Side-chain preferences of a minibinder against RuvA

The starting design was a 68-residue helical minibinder, modelled with its first and third helices lying against a mostly helical surface of RuvA, a subunit of the Holliday junction branch migration complex of Helicobacter pylori. All structures and outcomes described here were computed, and none was measured.

Target sequence: MIVGLIGVVEKISALEAHIEVQGVVYGVQVSMRTAALLQTGQKARLKILQVIKEDAHLLYGFLEESEKILFERLLKINGVGGRIALAILSSFSPNEFENIIATKEVKRLQQVPGIGKKLADKIMVDLIGFFIQDENRPARNEVFLALESLGFKSAEINPVLKTLKPHLSIEAAIKEALQQLRS

Starting design: DPRSRRLLIRFFAILRRYADTGNDAGMTREVRALLRRYATPEEYREHMEIVEAFQGILRVRRRRAAAQ

The predicted pose of the binder on its target:
């Protein structure tokens, strides 16, 4: 199974990237948010989910492990295929999506192309338990969203969240994270 | 607490609005006006510490951009 690709970006479209690895070019399905972060001619490291069908081999690519984990979970929902799962990841960051589930914002899910009310309700119910199992995740998500709103990118934020002291208030955690970002 | 959450949201909206302007004095002035109206003394101190940390990052980044 292909679990990662490290290579040069040859072409980028809205939902696909071509990654050259030692003379072999792989077509990788990506979210629009991931496509916007890739640059033709630059080296990229993508986490890969390979999906094998009778008549096709599909590669889905992600910059963050959290995106791959969410994508895999979305595929387990009846009525959610790769296209709809990528549309969700194109519309929302994983943290933003988690907050949509936690706050039961069904109407925001319906804004995703291909998701009507019935499917949005199903996604909501199916995923509530997936996020609730990590009781510390809402606190980390609030710090992440605050930093993201200030213009920091996930690549800057995620390493800092790993080093934060436990049990800080949201304000104290944000202050500590900013001090570390000062680098 | 809904009051604290609304304060935090408005606070970050100010910081975001000023982040790319280079107007650190304007950011501080508007934040102080918000905090004096709605914040407890402890919230005032905590939020001002965040402003100082954020402005420190912005100054370093502006210096690096000017040097490049």
């Amino acid at each position: 199974m292909i679990v990662g690709l490290i290579g040069v970006v040859e072409k980028i479209s809205a939902l696909e990237a071509h990654i050259e690895v030692q003379g072999v070019v792989y077509g990788v399905q990506v979210s629009m948010r991931t496509a916007a972060l890739l640059q033709t001619g630059q080296k990229a490291r993508l986490k890969i989910l390979q999906v094998i069908k009778e008549d096709a081999h599909l590669l889905y690519g992600f910059l963050e492990e959290s995106e791959k984990i969410l994508f895999e979970r979305l595929l387990k929902i009846n009525g959610v295929g790769g296209r709809i799962a990528l549309a969700i990841l194109s519309s929302f960051s994983p943290n933003e999506f988690e907050n949509i589930i936690a706050t039961k914002e069904v109407k925001r899910l319906q804004q995703v192309p291909g998701i009507g009310k019935k499917l949005a309700d199903k996604i909501m119910v199916d995923l509530i338990g997936f996020f609730i199992q990590d009781e510390n995740r809402p606190a980390r998500n609030e710090v992440f969203l605050a930093l993201e709103s200030l213009g920091f990118k996930s690549a800057e934020i995620n390493p800092v969240l790993k080093t934060l002291k436990p049990h800080l208030s949201i304000e104290a955690a944000i202050k500590e994270a900013l001090q570390q970002l000062r680098s | 607490d809904p009051r604290s959450r609304r304060l935090l949201i408005r606070f970050f909206a100010i910081l975001r609005r000023y982040a790319d302007t280079g107007n650190d004095a304007g950011m501080t002035r508007e934040v102080r006006a918000l905090l004096r109206r709605y914040a407890t003394p402890e919230e005032y101190r905590e939020h001002m510490e965040i402003v100082e940390a954020f402005q420190g990052i912005l100054r370093v980044r502006r210096r690096r951009a000017a040097a490049q």

The binder's Phe12, Leu15, Ile50, Phe54 and Ile57 covered a hydrophobic patch that included the target's Leu150, Phe152, Ile174 and Leu178. Around it, Arg5, Glu49 and Arg61 formed salt bridges with the target's Glu142, Lys175 and Glu156, respectively. Throughout, residues numbered above 68 belong to the target and the rest to the binder. Each candidate was made from, and compared with, the best design so far, called the baseline.

The first candidate carried histidine in place of Ile50, lysine in place of Phe54 and glutamate in place of Val60. Ile50 had rested against Glu171, Ile174 and Lys175, and Phe54 against Leu150, Phe152 and Leu178, while Val60 had grazed Arg182. The predicted loss was large. The binder could not be placed reliably, probably because polar side chains suited the hydrophobic patch poorly.

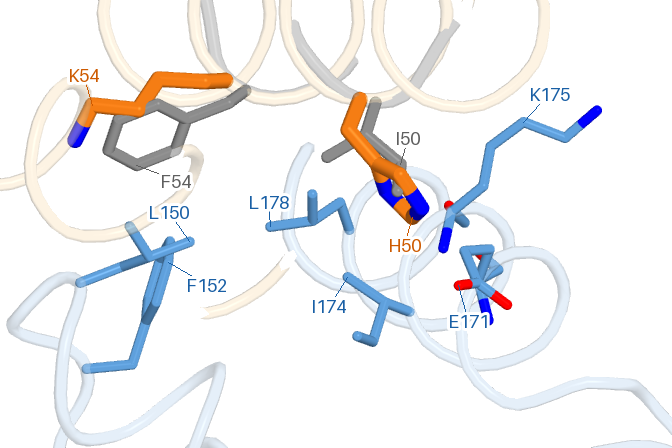
Histidine and lysine (orange) in place of Ile50 and Phe54 (gray), overlaid on the baseline pose near target Leu150, Phe152, Ile174 and Leu178 (blue). Each close-up shows one of several predicted models, with close polar atoms joined by dashes; a bond that most other predictions lack is treated as absent in the text.

Next came serine in place of Asp1, which had no steady contact, and valine in place of Ile57, which touched Phe152, Leu178, Leu181 and Arg182. Predicted binding was much stronger, and this became the baseline. Val57 kept the same partners and Ser1 found none. The smaller branched side chain may have fitted more easily, but the contacts did not explain the gain.

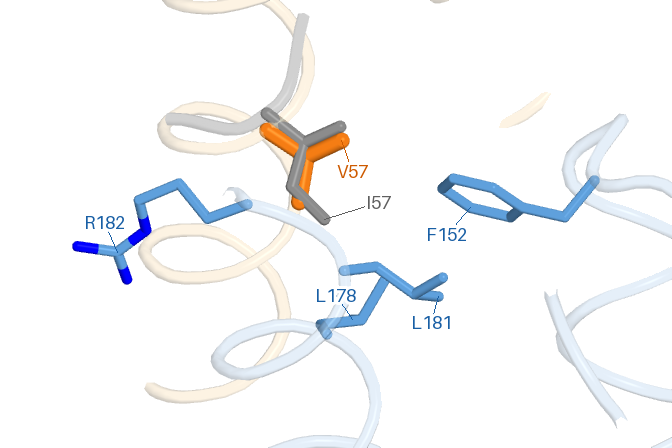
Valine in place of Ile57, among target Phe152, Leu178, Leu181 and Arg182.

Glutamine in place of Arg16, which lay against Leu150, was paired with asparagine in place of His47, which brushed Glu171. The calculation disfavored the pair. Gln16 met Ser149 and hydrogen-bonded to its backbone, while Asn47 remained marginal. The new bond may not have repaid the lost cover over Leu150.

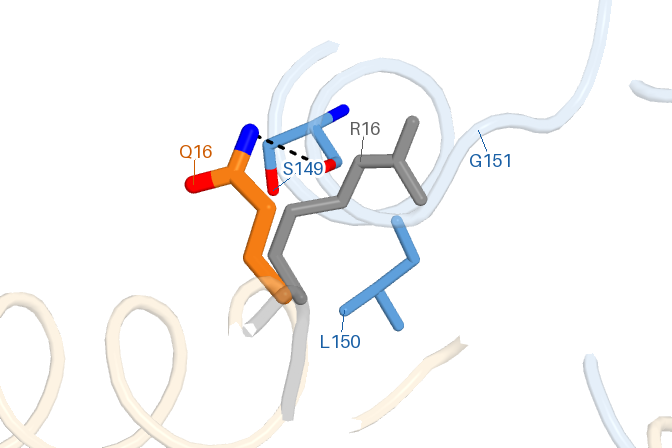
Glutamine in place of Arg16, beside target Ser149, Leu150 and Gly151.

Another candidate had isoleucine in place of Phe12, threonine in place of Arg16 and leucine in place of Val60. Phe12 had covered Ala146, Leu150 and Ile174, Arg16 had touched Leu150, and Val60 had met Arg182. Predicted binding was essentially unchanged, and the baseline stood. Ile12 no longer reached Ile174, Thr16 bonded to the Ser149 backbone, and Leu60 stayed on Arg182. Elsewhere, Leu8 reached Ile170 and Arg64 lost its hydrogen bond to the Ser183 backbone, so gains and losses may have cancelled.

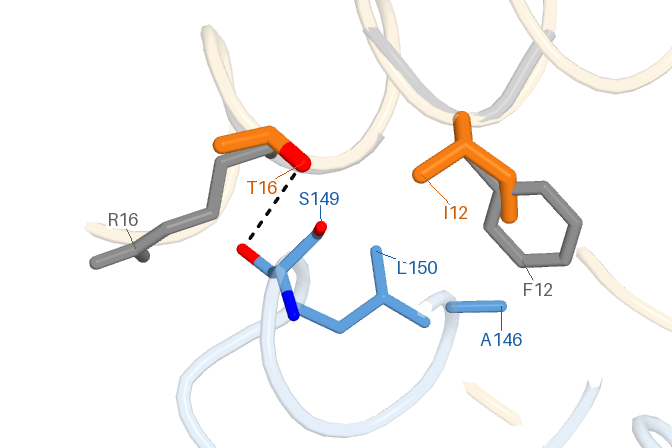
Isoleucine and threonine in place of Phe12 and Arg16, near target Ala146, Ser149 and Leu150.

Arginine in place of Leu8, which skimmed Ile170 and Glu171, came with tryptophan in place of Glu49, the salt-bridge partner of Lys175. The result was a predicted loss. Arg8 touched Ile170 and formed salt bridges with Glu142 and Glu171, but Trp49 offered Lys175 only packing, and Arg64 released Ser183. The cost of partly burying a charge may have offset the new bridges.

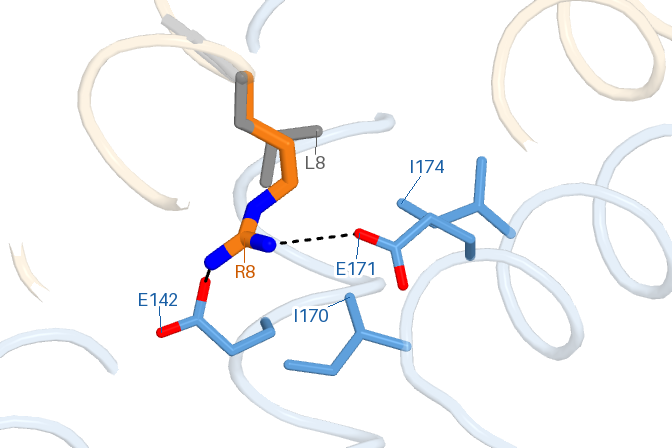
Arginine in place of Leu8, near target Glu142, Ile170 and Glu171.

Alanine in place of Ile50 and tyrosine in place of Val57 altered residues seated on Ile174 and Leu178, respectively. Predicted binding was much weaker. No dependable pose emerged; alanine plausibly left a cavity, while tyrosine may have crowded the space valine had filled.

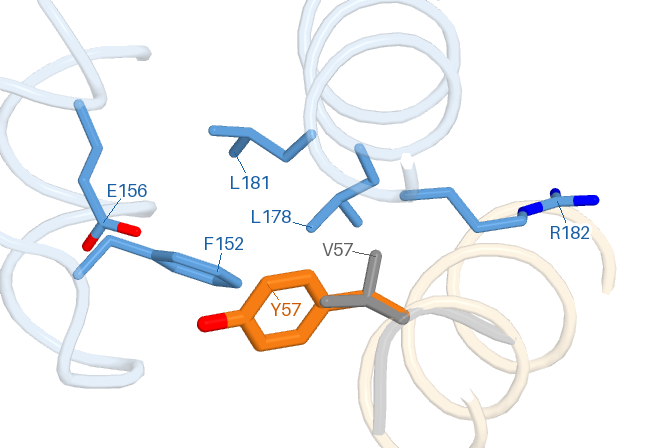
Tyrosine in place of Val57, overlaid on the baseline pose near target Phe152, Leu178 and Leu181.

The following candidate combined asparagine in place of Arg5, serine in place of Phe12 and leucine in place of Phe54. The arginine had paired with Glu142, and both rings had lain on the patch around Leu150. It was strongly disfavored by the calculation. Leu54 retained the ring's partners and Arg16 reached Ser149, but Asn5 and Ser12 made no steady contact, and Val60 and Arg64 lost theirs. A looser hold by the first helix was a likely cause.

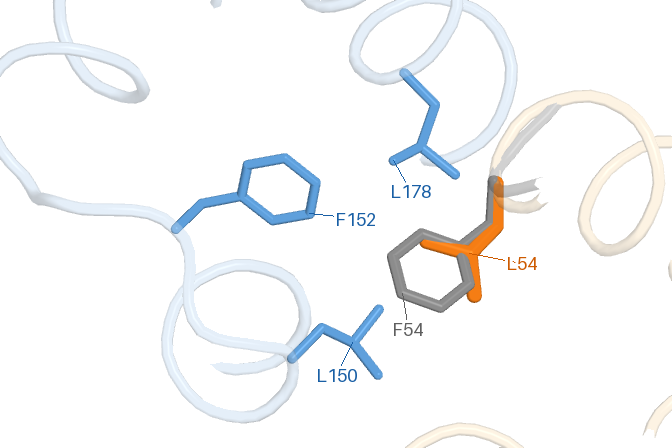
Leucine in place of Phe54, against target Leu150, Phe152 and Leu178.

Tryptophan in place of Phe54, on the hydrophobic patch, accompanied lysine in place of Arg64, which bonded to Ser183. The calculation showed no clear preference, so neither was kept. Trp54 held Leu150, Phe152 and Leu178, while Lys64 scarcely reached Ser183. Val57 and Arg61 came off Phe152, and Val57 off Leu181, perhaps balanced by Arg16 bonding to the Leu150 backbone and Ala53 meeting Lys175.

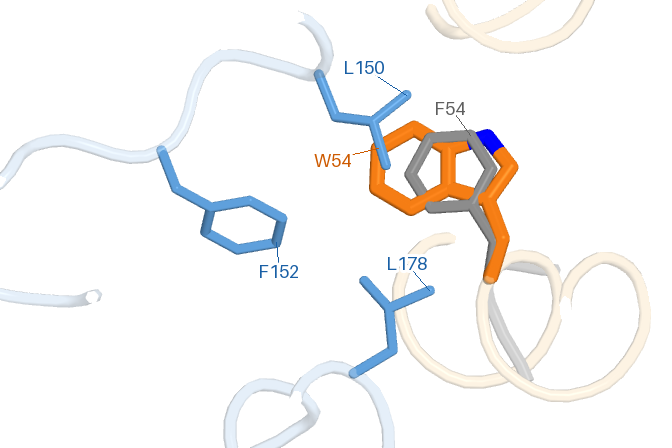
Tryptophan in place of Phe54, against target Leu150, Phe152 and Leu178.

Lysine in place of Arg17 and aspartate in place of Arg36, both without steady contacts, were combined with glycine in place of Glu49, the partner of Lys175. Predicted binding stayed level, and the baseline was retained. Gly49 hardly met Lys175, Arg16 shifted from Leu150 to Ser149, and Arg64 lost its bond. The Lys175 salt bridge thus appeared dispensable, as surface ion pairs often are.

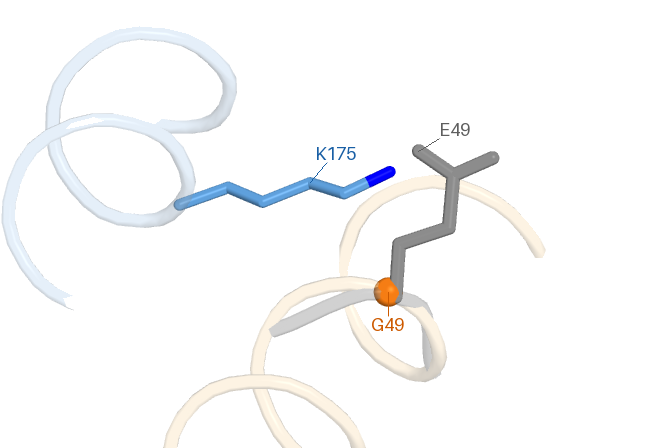
Glycine in place of Glu49, beside target Lys175.

Glutamine in place of Arg5, which paired with Glu142, was tried with serine in place of Val57, which sat among Phe152, Leu178, Leu181 and Arg182. A large predicted loss followed. The binder's placement became uncertain, possibly because a charge pair and a nonpolar contact were removed together.

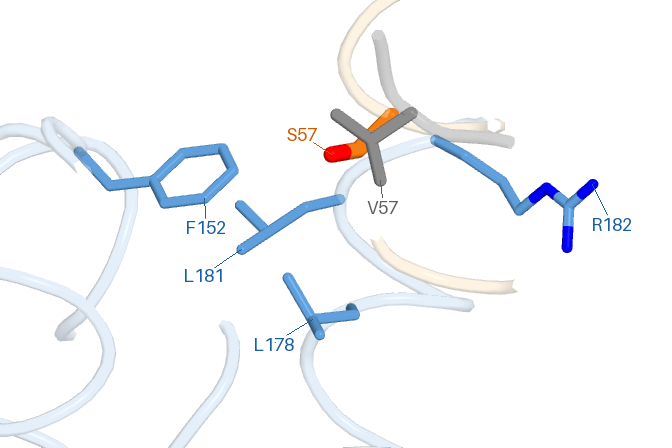
Serine in place of Val57, with target Phe152, Leu178, Leu181 and Arg182.

Tryptophan in place of Phe54 returned, now with tyrosine in place of Arg61. Both old residues had touched Phe152, and Arg61 had also paired with Glu156. The calculation strongly disfavored this candidate. Trp54 kept the same partners, but Tyr61 made no steady contact and Val57 left Leu181. Since tryptophan had been tolerated earlier, the missing arginine was the likelier cause.

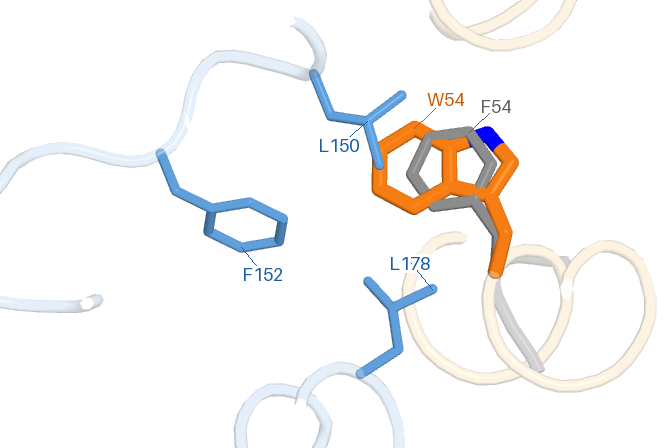
Tryptophan in place of Phe54, near target Leu150, Phe152 and Leu178.

Lysine in place of Arg16, methionine in place of Ile50 and tyrosine in place of Arg61 changed residues facing Leu150, Ile174 and Glu156, respectively. Predicted binding was far weaker. Lys16 only grazed Ser149 and Leu150, Met50 kept the isoleucine's partners, and Arg64 lost its bond. Tyr61 lay on Phe152 and hydrogen-bonded to Glu156, perhaps a poor substitute for a salt bridge, though the mutations could not be separated.

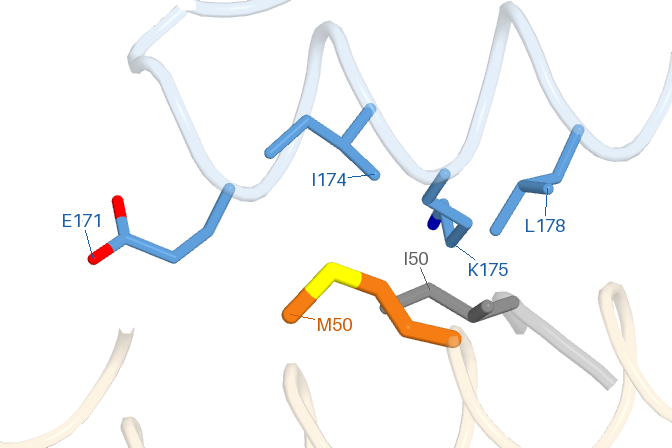
Methionine in place of Ile50, near target Glu171, Ile174 and Lys175.

A further candidate had valine in place of Arg16, arginine in place of Glu49 and serine in place of Ile50, whose partners had included Leu150, Lys175 and Ile174, respectively. It produced a large predicted loss. No reliable pose was obtained. Serine probably left nonpolar surface uncovered, and Arg49 may have repelled Lys175.

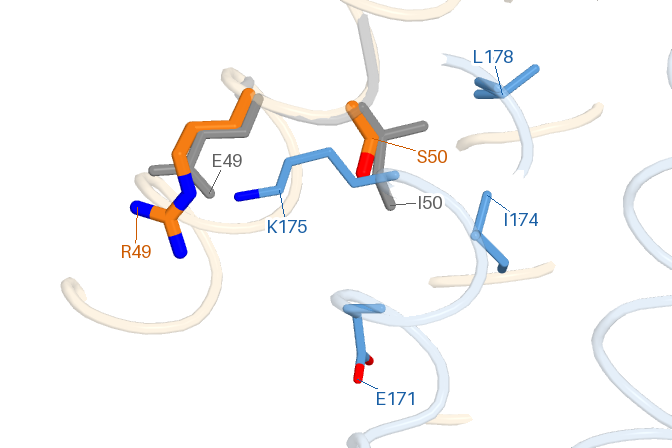
Serine and arginine in place of Ile50 and Glu49, overlaid on the baseline pose near target Glu171, Ile174 and Lys175.

Leucine in place of Phe12 was joined by asparagine in place of Asp20 and glutamate in place of Ala53. Phe12 had covered Ala146, Leu150 and Ile174, Asp20 had no steady partner, and Ala53 had touched Leu178. The calculation favored this candidate, which became the baseline. Glu53 kept Leu178, reached Gln179 and formed a salt bridge with Arg182, a plausible but unisolated source of the gain. Leu12 held Ala146 and Leu150, Leu8 settled onto Ile170 and Ile174, and Asn20 stayed free. Val60 and Arg64 lost their contacts, and Arg59 came near the like-charged Arg182.

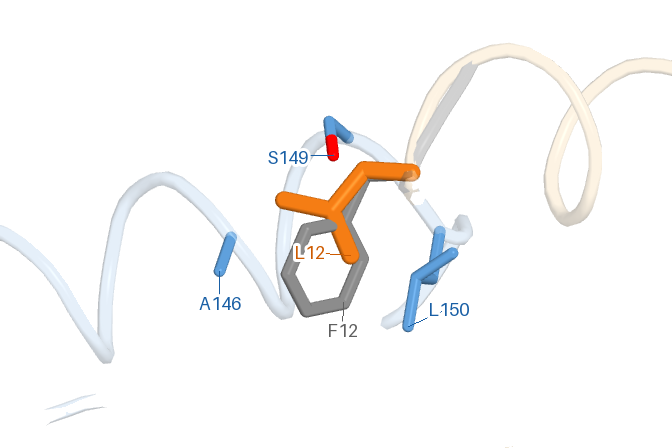
Leucine in place of Phe12, near target Ala146, Ser149 and Leu150.

Tryptophan in place of Leu15, which rested on Leu150, was then paired with leucine in place of Glu53, the partner of Arg182. Predicted binding weakened sharply. The model settled on no trustworthy arrangement, which could reflect crowding at Leu150, loss of the salt bridge, or both.

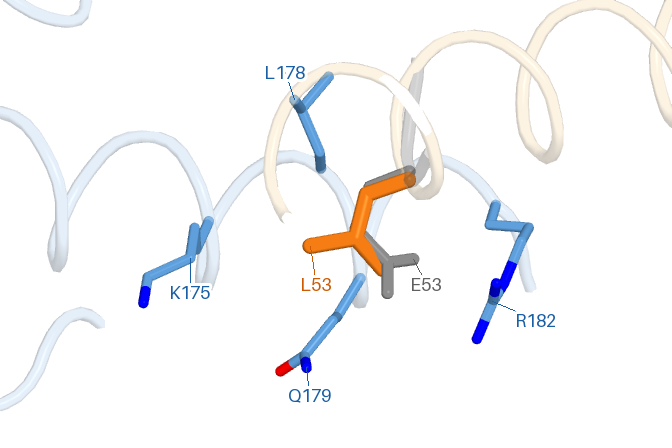
Leucine in place of Glu53, with target Leu178, Gln179 and Arg182.

Alanine in place of Glu46, which sat near the like-charged Glu171, came with methionine in place of Leu58, which had no steady contact. The predicted effect was neutral, and neither was carried forward. Ala46 touched Glu171 and Met58 reached Phe152; the contacts did not explain why added packing and less repulsion brought no benefit.

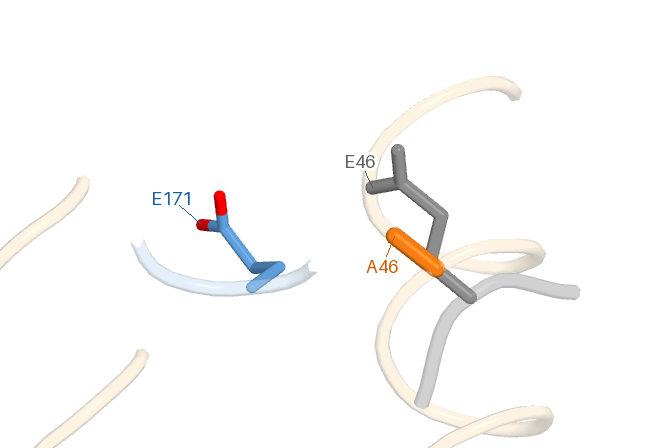
Alanine in place of Glu46, beside target Glu171.

Phenylalanine in place of Leu8, which lay on Ile170 and Ile174, was combined with tyrosine in place of Arg16, which touched Ser149. The pair was heavily disfavored by the calculation. Phe8 kept the same partners, Tyr16 spread over Ser149, Leu150 and Gly151, and Arg64 regained Ser183, while His47 left Glu171. The rings may have disturbed the seating of the helices, but the contacts gave no clear reason.

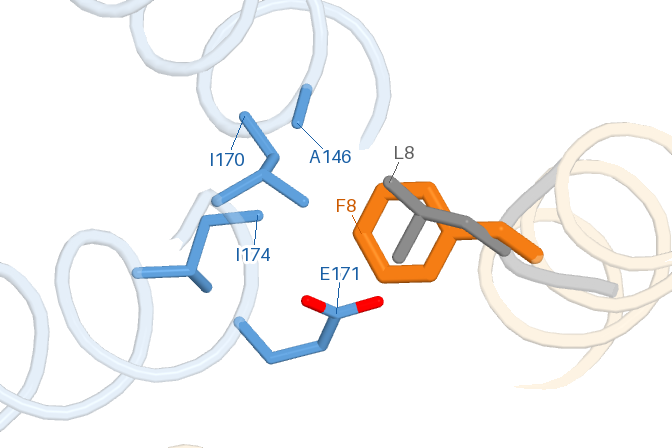
Phenylalanine in place of Leu8, near target Ile170 and Ile174.

Isoleucine in place of Ala19, aspartate in place of Ile50 and tyrosine in place of Val57 were introduced together. Ala19 had brushed Leu150, while the other two had covered the target helix from Glu171 to Arg182. The predicted loss was large. The binding position was unresolved, consistent with an acid facing Glu171 and Ile174 and an oversized ring at position 57.

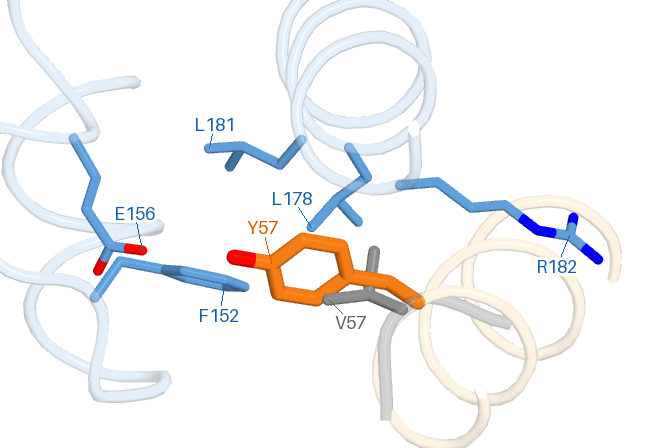
Tyrosine in place of Val57, overlaid on the baseline pose near target Phe152, Leu181 and Arg182.

The best design overall carried Ser1, Leu12, Asn20, Glu53 and Val57. Its interface was modelled with confidence, and its predicted binding was much stronger than that of the start.

Final design: SPRSRRLLIRFLAILRRYANTGNDAGMTREVRALLRRYATPEEYREHMEIVEEFQGVLRVRRRRAAAQ

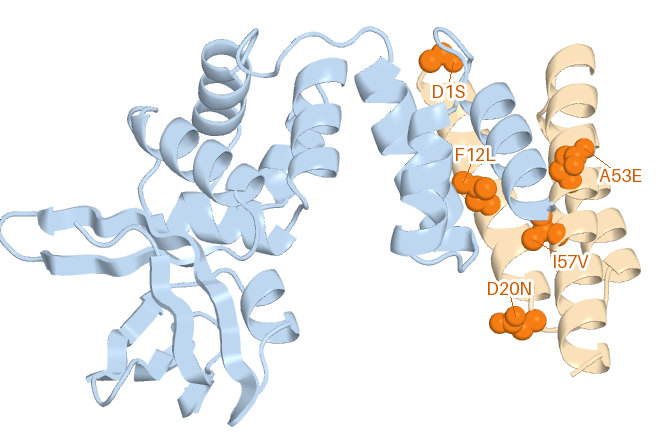
The final complex, with the target pale blue, the binder pale orange and side chains that differ from the start as orange spheres.

Because mutations came in groups, preferences at single positions remained inferences. On the third helix, the predictions favored a closely fitted nonpolar ridge: isoleucine at 50 against Ile174, phenylalanine at 54 over Leu150, Phe152 and Leu178, and compact valine at 57. On the first helix, they favored leucines at 8, 12 and 15, with phenylalanine or isoleucine also accommodated at 12. Around this core, they favored arginines at 5 and 61 facing the target's Glu142 and Glu156, glutamate at 53 facing its Arg182, and keeping Arg16, whereas the binder's Glu46, Glu49 and Arg64 seemed to matter little. The features to avoid, judging by the disfavored candidates, were small or polar residues at 12, 50 and 57, charge at 8 or 54, and bulky aromatic rings at 8, 15, 16, 57 and 61.